The binder covers a patch near the C-terminal end of a nucleotidyltransferase family protein from Flavobacteriaceae, a surface of helix and loop that mixes hydrophobic, polar and charged side chains. All structures and effects on binding described here are a model's predictions, presumably reasonable but never measured.

Target: MKFKNQLFSIIKEQPEHIEILKTVRDLELNDCWIGAGFIRNAVWNSLHGIKNTEIDYDIDVVFYYPENINKSYEERLEKELLSKIPHVNWSAKNQARMHIKNGHKNYKDVFEAISHWPETATSIAIKIDKFDNLDLIAPYGLEDLFSLIIKPTPQFDASIVEQRIVEKNWLTKWQKLKYQKNGS

Starting design, a 65-residue minibinder: QRILSKEENKEILLRIFEVLGGYSAEYIRKQAMIYAKQNGADEDDVLAVYDAWIPKRDAEMAAAQ

The predicted pose of the binder on its target:
Amino acid sequence: MKFKNQLFSIIKEQPEHIEILKTVRDLELNDCWIGAGFIRNAVWNSLHGIKNTEIDYDIDVVFYYPENINKSYEERLEKELLSKIPHVNWSAKNQARMHIKNGHKNYKDVFEAISHWPETATSIAIKIDKFDNLDLIAPYGLEDLFSLIIKPTPQFDASIVEQRIVEKNWLTKWQKLKYQKNGS
Amino acid sequence: QRILSKEENKEILLRIFEVLGGYSAEYIRKQAMIYAKQNGADEDDVLAVYDAWIPKRDAEMAAAQ
Repeated sequence: MKFKNQLFSIIKEQPEHIEILKTVRDLELNDCWIGAGFIRNAVWNSLHGIKNTEIDYDIDVVFYYPENINKSYEERLEKELLSKIPHVNWSAKNQARMHIKNGHKNYKDVFEAISHWPETATSIAIKIDKFDNLDLIAPYGLEDLFSLIIKPTPQFDASIVEQRIVEKNWLTKWQKLKYQKNGS
Repeated sequence: QRILSKEENKEILLRIFEVLGGYSAEYIRKQAMIYAKQNGADEDDVLAVYDAWIPKRDAEMAAAQ
């Protein structure tokens, strides 16, 4: 996968990224990853020469466990994560319950679930394995992310992406970003 | 982050307006004012950018119909 080694180098540059990944690994959840802004913001910061001395992330932990789709299970996991790293705003979401159709017919794993996220650059997730090796999933690849392109995924309403760009102040923070509504 | 120049704010605002080009003029103007507050930009300067841009957007929308 193009840009894979550059992505891993960016993540490894700040030890706190690795600490967060290991904390999530230690939950021993099935098909479990950290996605979205954890990766996207780190890459955008690196490509803009922005160095942060303090990390204040919403950290999106995603996993796939159809045998227990209770919301209370997610809440217990969030409390455990918070007890280990209390300054992170943790979200733990079982993708088996985030399916928008009746039952679990369309999502079979986290890879499929994140393909429905808002932007191609957001539809990326990373984990660290028991041998301390990084691994990633990226349904749309890494080219949009590393080209600084904001592009809606095929399943996501472009107007919601446009509102996210403005509300999150992305064009001010990352001035090299370019919005592409329909691949133009 | 750092304080942006008048010209930098104008450039960013025009890009925001392009993203929001199909929205109501009232919504776009509201977003310009939010930008001013979020980024410490002079409100009169921000509204001048909006006021110059909106007639061009309206003309483009009329021509596309």

Residues numbered 159 and above are the target's, and lower numbers are the binder's. At the start, the binder's first helix lies against target V166, L171 and Y179, while its second touches V166 and N169. Each round makes swaps in the best design so far, called the incumbent, and is judged against it.

## Round 1: Y23L and Q31L

Would the Y23L/Q31L variant bind less well than the starting design? No, it is predicted to bind better, and it becomes the incumbent.

Y23, in a binder loop, hydrogen-bonds to target E162 and the S159 backbone, whereas L23 simply rests against E162. On helix 2, L31 keeps Q31's contact with V166 and adds Q163. The binder shifts, bringing V19 onto L171 and K178. Leucine plausibly suits the hydrophobic V166 better than glutamine does, but neither swap can be credited alone.

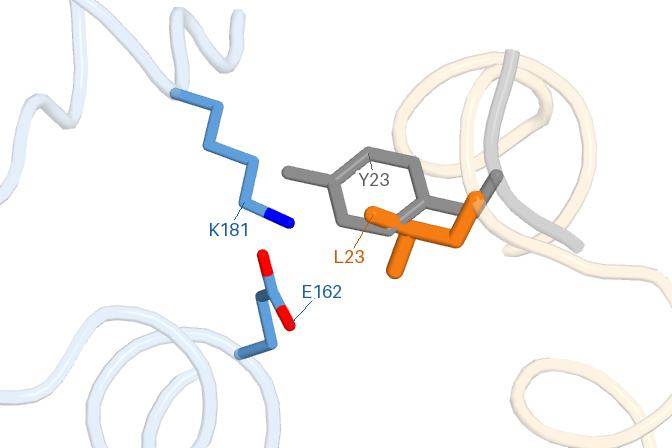
Y23L near target E162 and K181, with the old binder laid onto the new pose, the old side chain gray, the new one orange and target residues blue. Dashes in these pictures mark polar contacts in a single prediction; the text follows the consensus of the predictions, so the two can differ.

## Round 2: R15Y and Y35M

How do R15Y and Y35M alter the interaction with the target? The predicted interaction is greatly diminished.

In the incumbent, R15 hydrogen-bonds to the backbone of target Q175 and L177, and Y35 leans on V166. The model cannot place the variant reliably, so its contacts are unknown. Losing either arginine's hydrogen-bond donors or tyrosine's broad ring could be responsible.

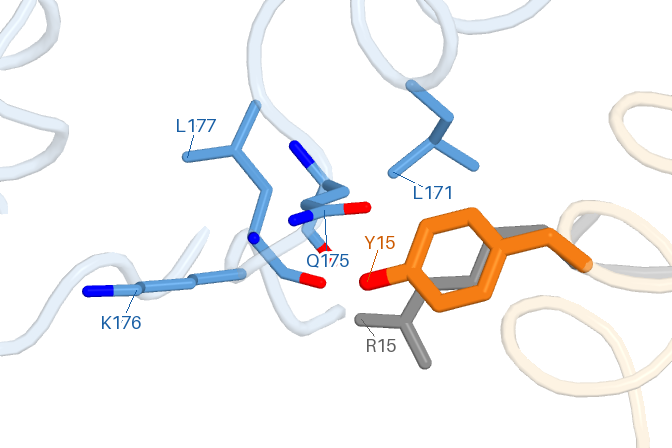
R15Y beside target L171, Q175 and L177, with the variant laid onto the earlier pose.

## Round 3: R15L and K30G

If you tried R15L with K30G, what would you anticipate for binding? The model anticipates a steep decline.

L15 touches target L171 and Q175 but cannot make arginine's hydrogen bonds. K30 only grazes Q163, yet glycine there may weaken helix 2, and binder Q38 loses its bond to the E167 backbone. Either swap could be costly.

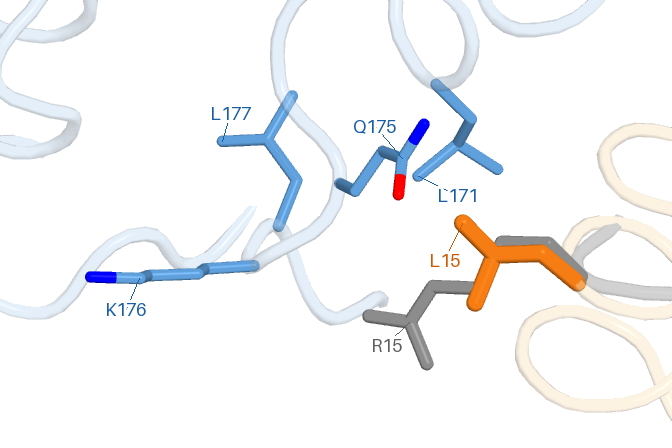
R15L beside target L171, Q175 and L177.

## Round 4: L20M, Y27K and L31F

In the model, do L20M, Y27K and L31F tighten or loosen the complex? Neither: predicted binding is about the same, and the incumbent stays.

The binder shifts, and M20 meets target Q163 and V166 where L20 met Y179. Y27 touches E162 and bonds to the S159 backbone, while K27 only brushes Q163. F31 extends leucine's contacts to E167. Gains and losses may be cancelling.

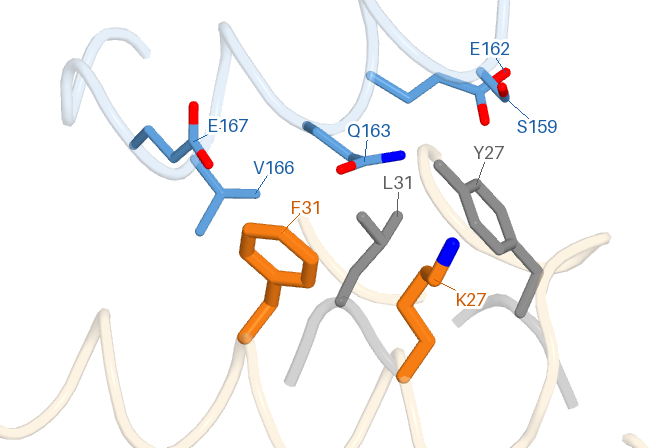
L31F and Y27K near target S159, E162, Q163, V166 and E167.

## Round 5: I16V, Y27P and N39M

Is the I16V/Y27P/N39M variant expected to bind less well than the incumbent? Yes, less well.

V16 still meets target L171, with a smaller side chain. P27 gives up tyrosine's contacts with S159 and E162, and M39 cannot keep asparagine's hydrogen bond to N169. Any of these losses might explain the decline.

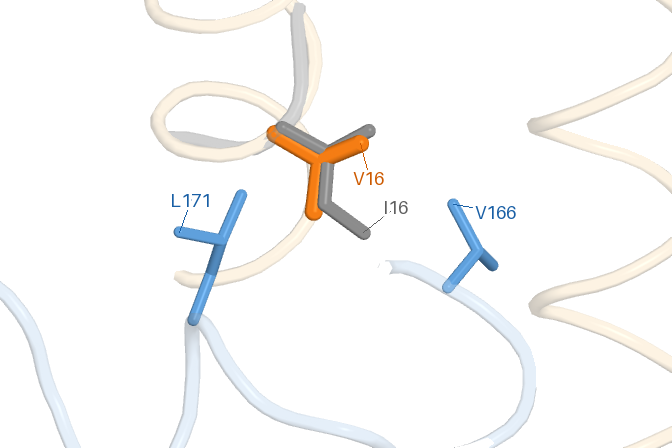
I16V beside target V166 and L171.

## Round 6: I16M, L23E and K30E

With I16M, L23E and K30E, is binding tightened or loosened? Greatly loosened, by the look of the prediction.

M16 keeps target L171 and adds V166, while E30 loses lysine's faint touch on Q163. E23 forms a salt bridge with K181 but puts a negative charge beside E162, where leucine was neutral. Repulsion is a likely contributor, though the other swaps may share the blame.

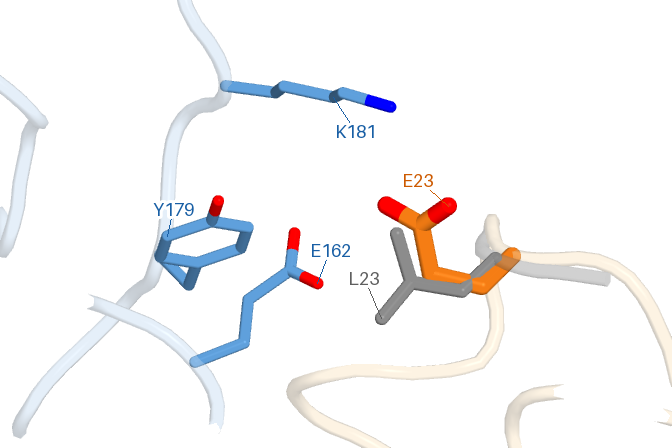
L23E among target E162, Y179 and K181.

## Round 7: Y35R and N39P

Would the Y35R/N39P variant bind less well than the incumbent? Yes, it is predicted to bind far less well.

R35 abandons tyrosine's contact with target V166 and takes over the hydrogen bond to N169 that P39 cannot make. Binder Q38 also lets go of E167. Lost hydrophobic cover and a proline disturbing helix 2 are both plausible causes.

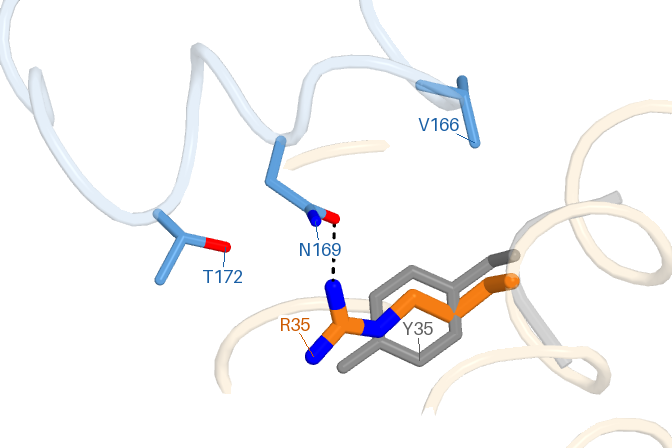
Y35R near target V166, N169 and T172.

## Round 8: V19H, L23K and I34T

How do V19H, L23K and I34T alter the interaction? It is sharply diminished in the model.

In the incumbent, V19 nestles among target L171, K178 and Y179, L23 lies against E162, and I34 spans Q163, V166 and E167. Each becomes more polar, which probably spoils hydrophobic packing. The variant's position is too uncertain to show which swap matters most.

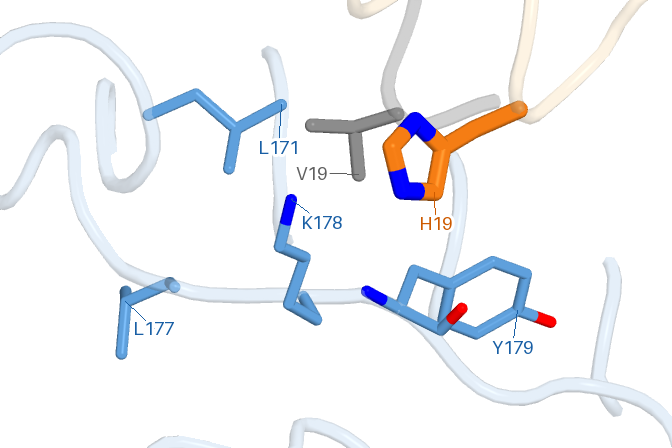
V19H among target L171, K178 and Y179, with L177 also drawn.

## Round 9: K10E, E43R and M61R

What would you anticipate for binding from K10E, E43R and M61R? An improvement is predicted, and this variant becomes the incumbent.

Position 10 is on helix 1, and 43 and 61 are on helix 3. None touches the target consistently, before or after, so contacts do not explain the gain. The altered charges might favor the binder's own fold.

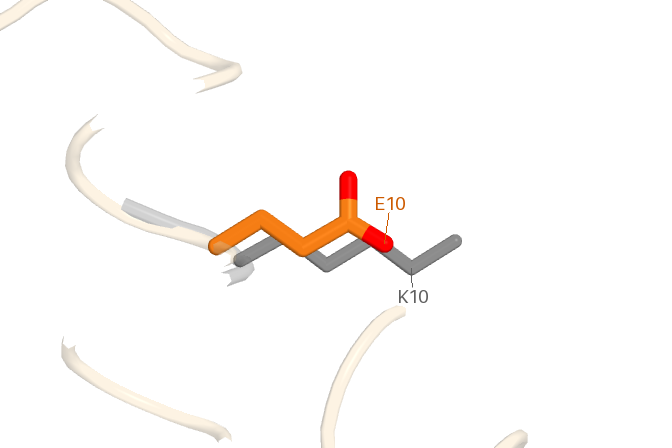
K10E, with no target residue close enough to draw.

## Round 10: L31Y

Does L31Y tighten or loosen the modelled complex? It loosens it.

Y31 keeps leucine's contacts with target Q163 and V166, reaches E167, and hydrogen-bonds to Q163 and E167. However, the binder shifts: I16 and V19 leave L171, and V19 also leaves K178. A similar shift accompanies F31 in round 4 without a net loss, so it is an incomplete explanation. The new hydrogen bonds may not repay the water they displace.

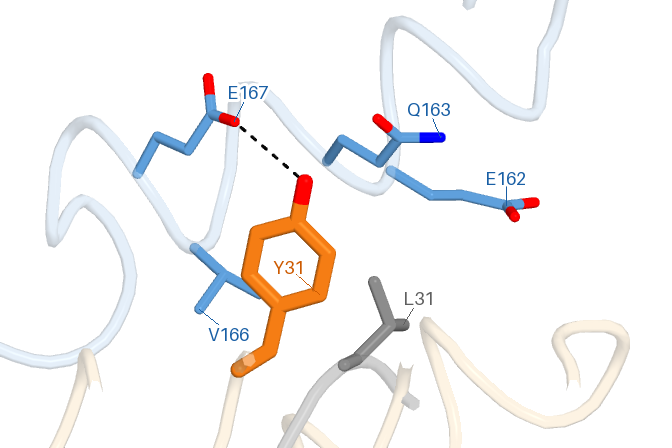
L31Y beside target E162, Q163, V166 and E167.

## Round 11: Y27K

Is the Y27K variant expected to bind less well than the incumbent? No, it is expected to bind better, and it is carried forward.

On helix 2, K27 trades tyrosine's contact with target E162 and bond to the S159 backbone for a salt bridge with E162. That attraction apparently outweighs the like charge of nearby K181. R15 also gains a bond to the L171 backbone. In round 4, with other swaps and a shifted binder, the same lysine makes no such bridge.

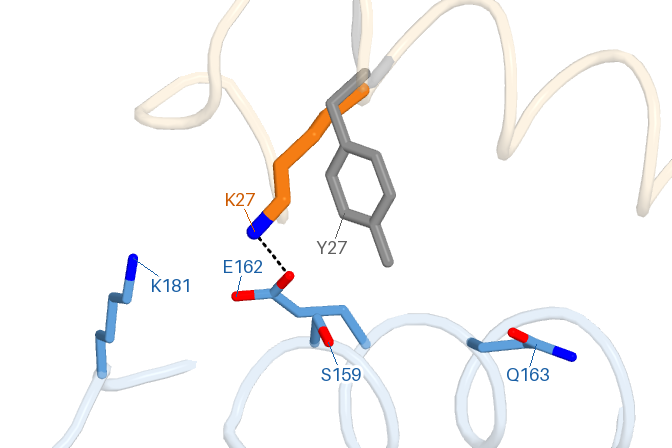
Y27K near target S159, E162, Q163 and K181.

## Round 12: I16Y

With I16Y, is binding tightened or loosened? Seemingly neither, according to the model, so I16 stays.

Isoleucine meets target L171. Tyrosine also reaches I165 and V166 and hydrogen-bonds to the loop and helix at N169, L171 and T172. The binder shifts, though, and V19 slips off L171 and K178, perhaps offsetting those gains.

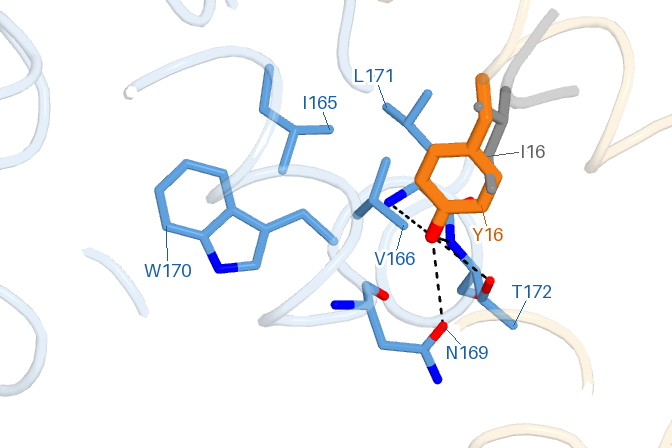
I16Y among target I165, V166, N169, L171 and T172.

## Round 13: Y35Q

Would the Y35Q variant bind less well than the incumbent? Yes, a large loss is predicted.

Q35 still touches target V166, but with a smaller, more polar surface, and binder N39 loses its bond to N169. The aromatic ring probably covers V166 better and supports this end of helix 2. That fits the large predicted losses in the rounds containing Y35M and Y35R.

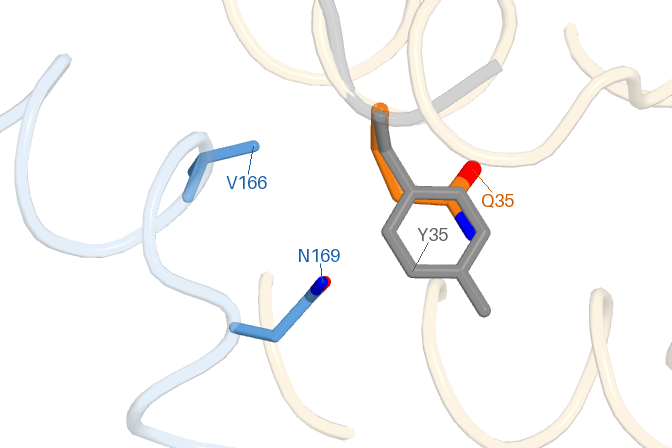
Y35Q beside target V166 and N169.

## Round 14: I12L

How does I12L alter the interaction? The computed interaction is diminished.

Both side chains rest against target T172 from helix 1, and R15 loses its bond to the L171 backbone. That bond also disappears in round 12 at no net cost, so the contacts explain little. Isoleucine's branching may simply fit better here.

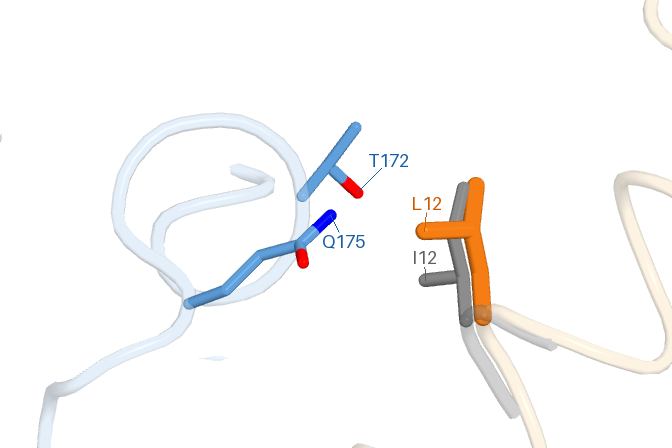
I12L beside target T172 and Q175.

## Round 15: I16K

If you tried I16K, what would you anticipate? A severe decline in predicted binding.

I16 sits against the hydrophobic target L171, and with lysine the model finds no convincing placement for the binder. Since the bulkier tyrosine is tolerated, burying a charge is a likelier problem than size.

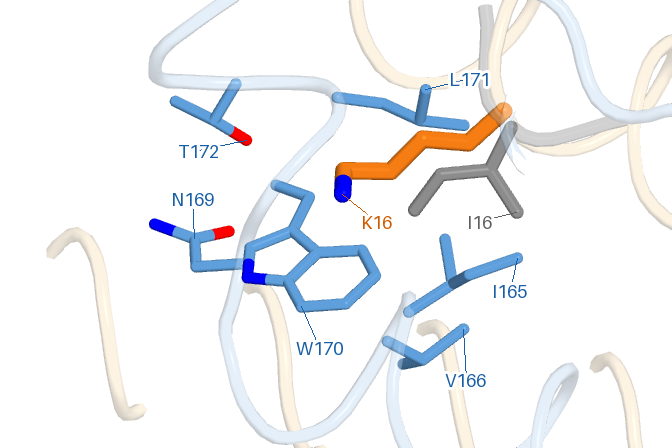
I16K near target I165, V166, N169, L171 and T172.

## Round 16: L20M

Does L20M tighten or loosen the modelled complex? Neither to any clear degree, so L20 is kept.

M20 retains leucine's contact with target Y179 and adds E162 and I165, while R15 loses its bond to the L171 backbone. A flexible hydrophobic side chain of similar size seems to serve equally well.

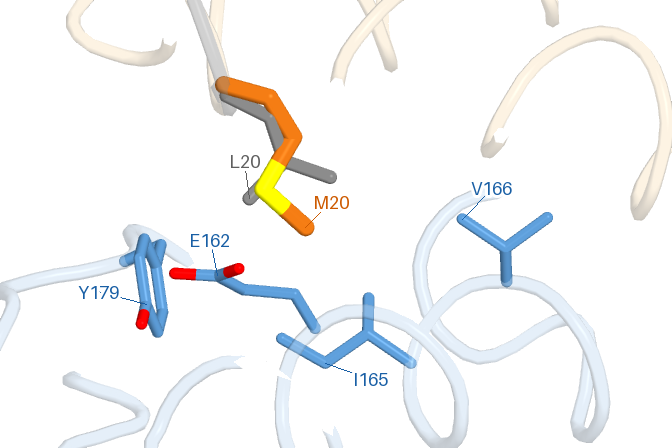
L20M among target E162, I165, V166 and Y179.

## Round 17: I12V and L20Y

Is the I12V/L20Y variant expected to bind less well than the incumbent? Yes, far less well.

The shorter V12 hardly reaches target T172. Y20 keeps Y179, adds V166 and E162, and bonds to the E162 backbone, but V19 loses K178. A gap at position 12, crowding at 20, or both could be responsible.

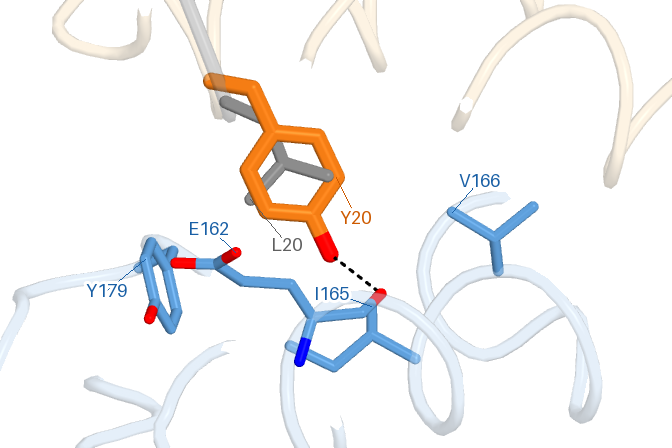
L20Y among target E162, I165, V166 and Y179.

## Round 18: L20A and L31I

With L20A and L31I, is binding tightened or loosened? Much loosened, going by the prediction.

In the incumbent, L20 meets target Y179, and L31 lies across E162 and V166. The variant cannot be positioned with any certainty. Alanine may leave a cavity and isoleucine's branching may fit poorly, but the effects cannot be separated.

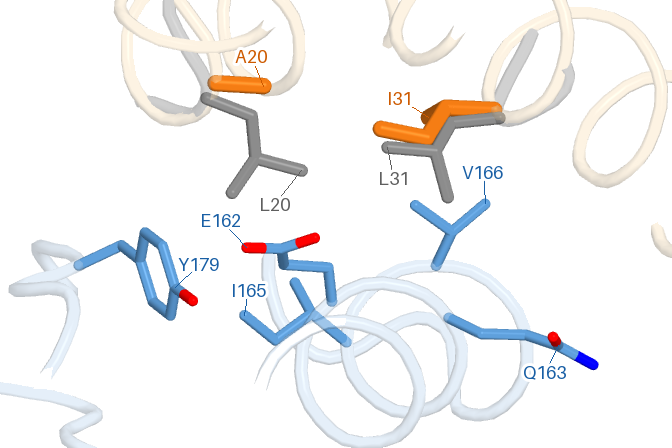
L31I and L20A near target E162, Q163, I165, V166 and Y179, with the variant laid onto the earlier pose.

## The final design

The best design is the incumbent from round 11, carrying K10E, Y23L, Y27K, Q31L, E43R and M61R. It is predicted to bind far better than the start, with a confidently modelled interface.

Final sequence: QRILSKEENEEILLRIFEVLGGLSAEKIRKLAMIYAKQNGADRDDVLAVYDAWIPKRDAERAAAQ

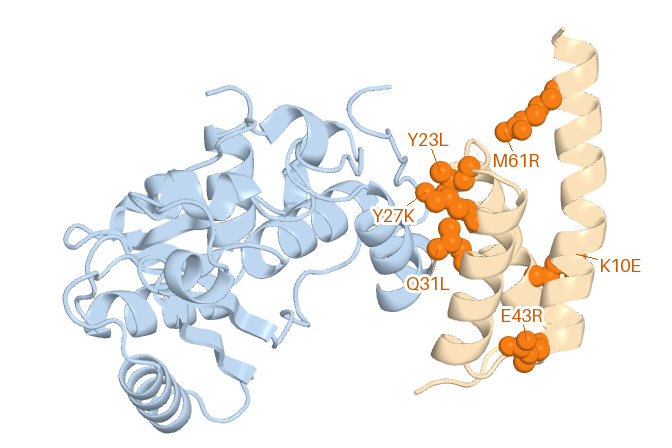
The final complex, with the target pale blue, the binder pale orange and side chains that differ from the start as orange spheres.

## What this target wants

The predictions favor hydrophobic cover over target V166, L171 and Y179. On binder helix 1, that means I16 and V19 against L171 and leucine or methionine at 20 against Y179, with I12 beside T172. Tyrosine is tolerated at 16. On helix 2, L31, I34 and Y35 cover V166, and the ring at 35 appears especially valuable.

Around this core, the predictions favor lysine at 27 to pair with target E162, with neutral L23 nearby. R15, Q38 and N39 supply hydrogen bonds to the L171 backbone, the E167 backbone and N169, though none is tested alone.

The predictions argue against lysine at 16, glutamine at 35, tyrosine at 31 and leucine at 12. Combined swaps also caution, less firmly, against charge at 23, replacing R15, polar residues at 19 and 34, large size changes at 20, and proline or glycine in helix 2. Extra contacts and hydrogen bonds alone are no guarantee of better predicted binding.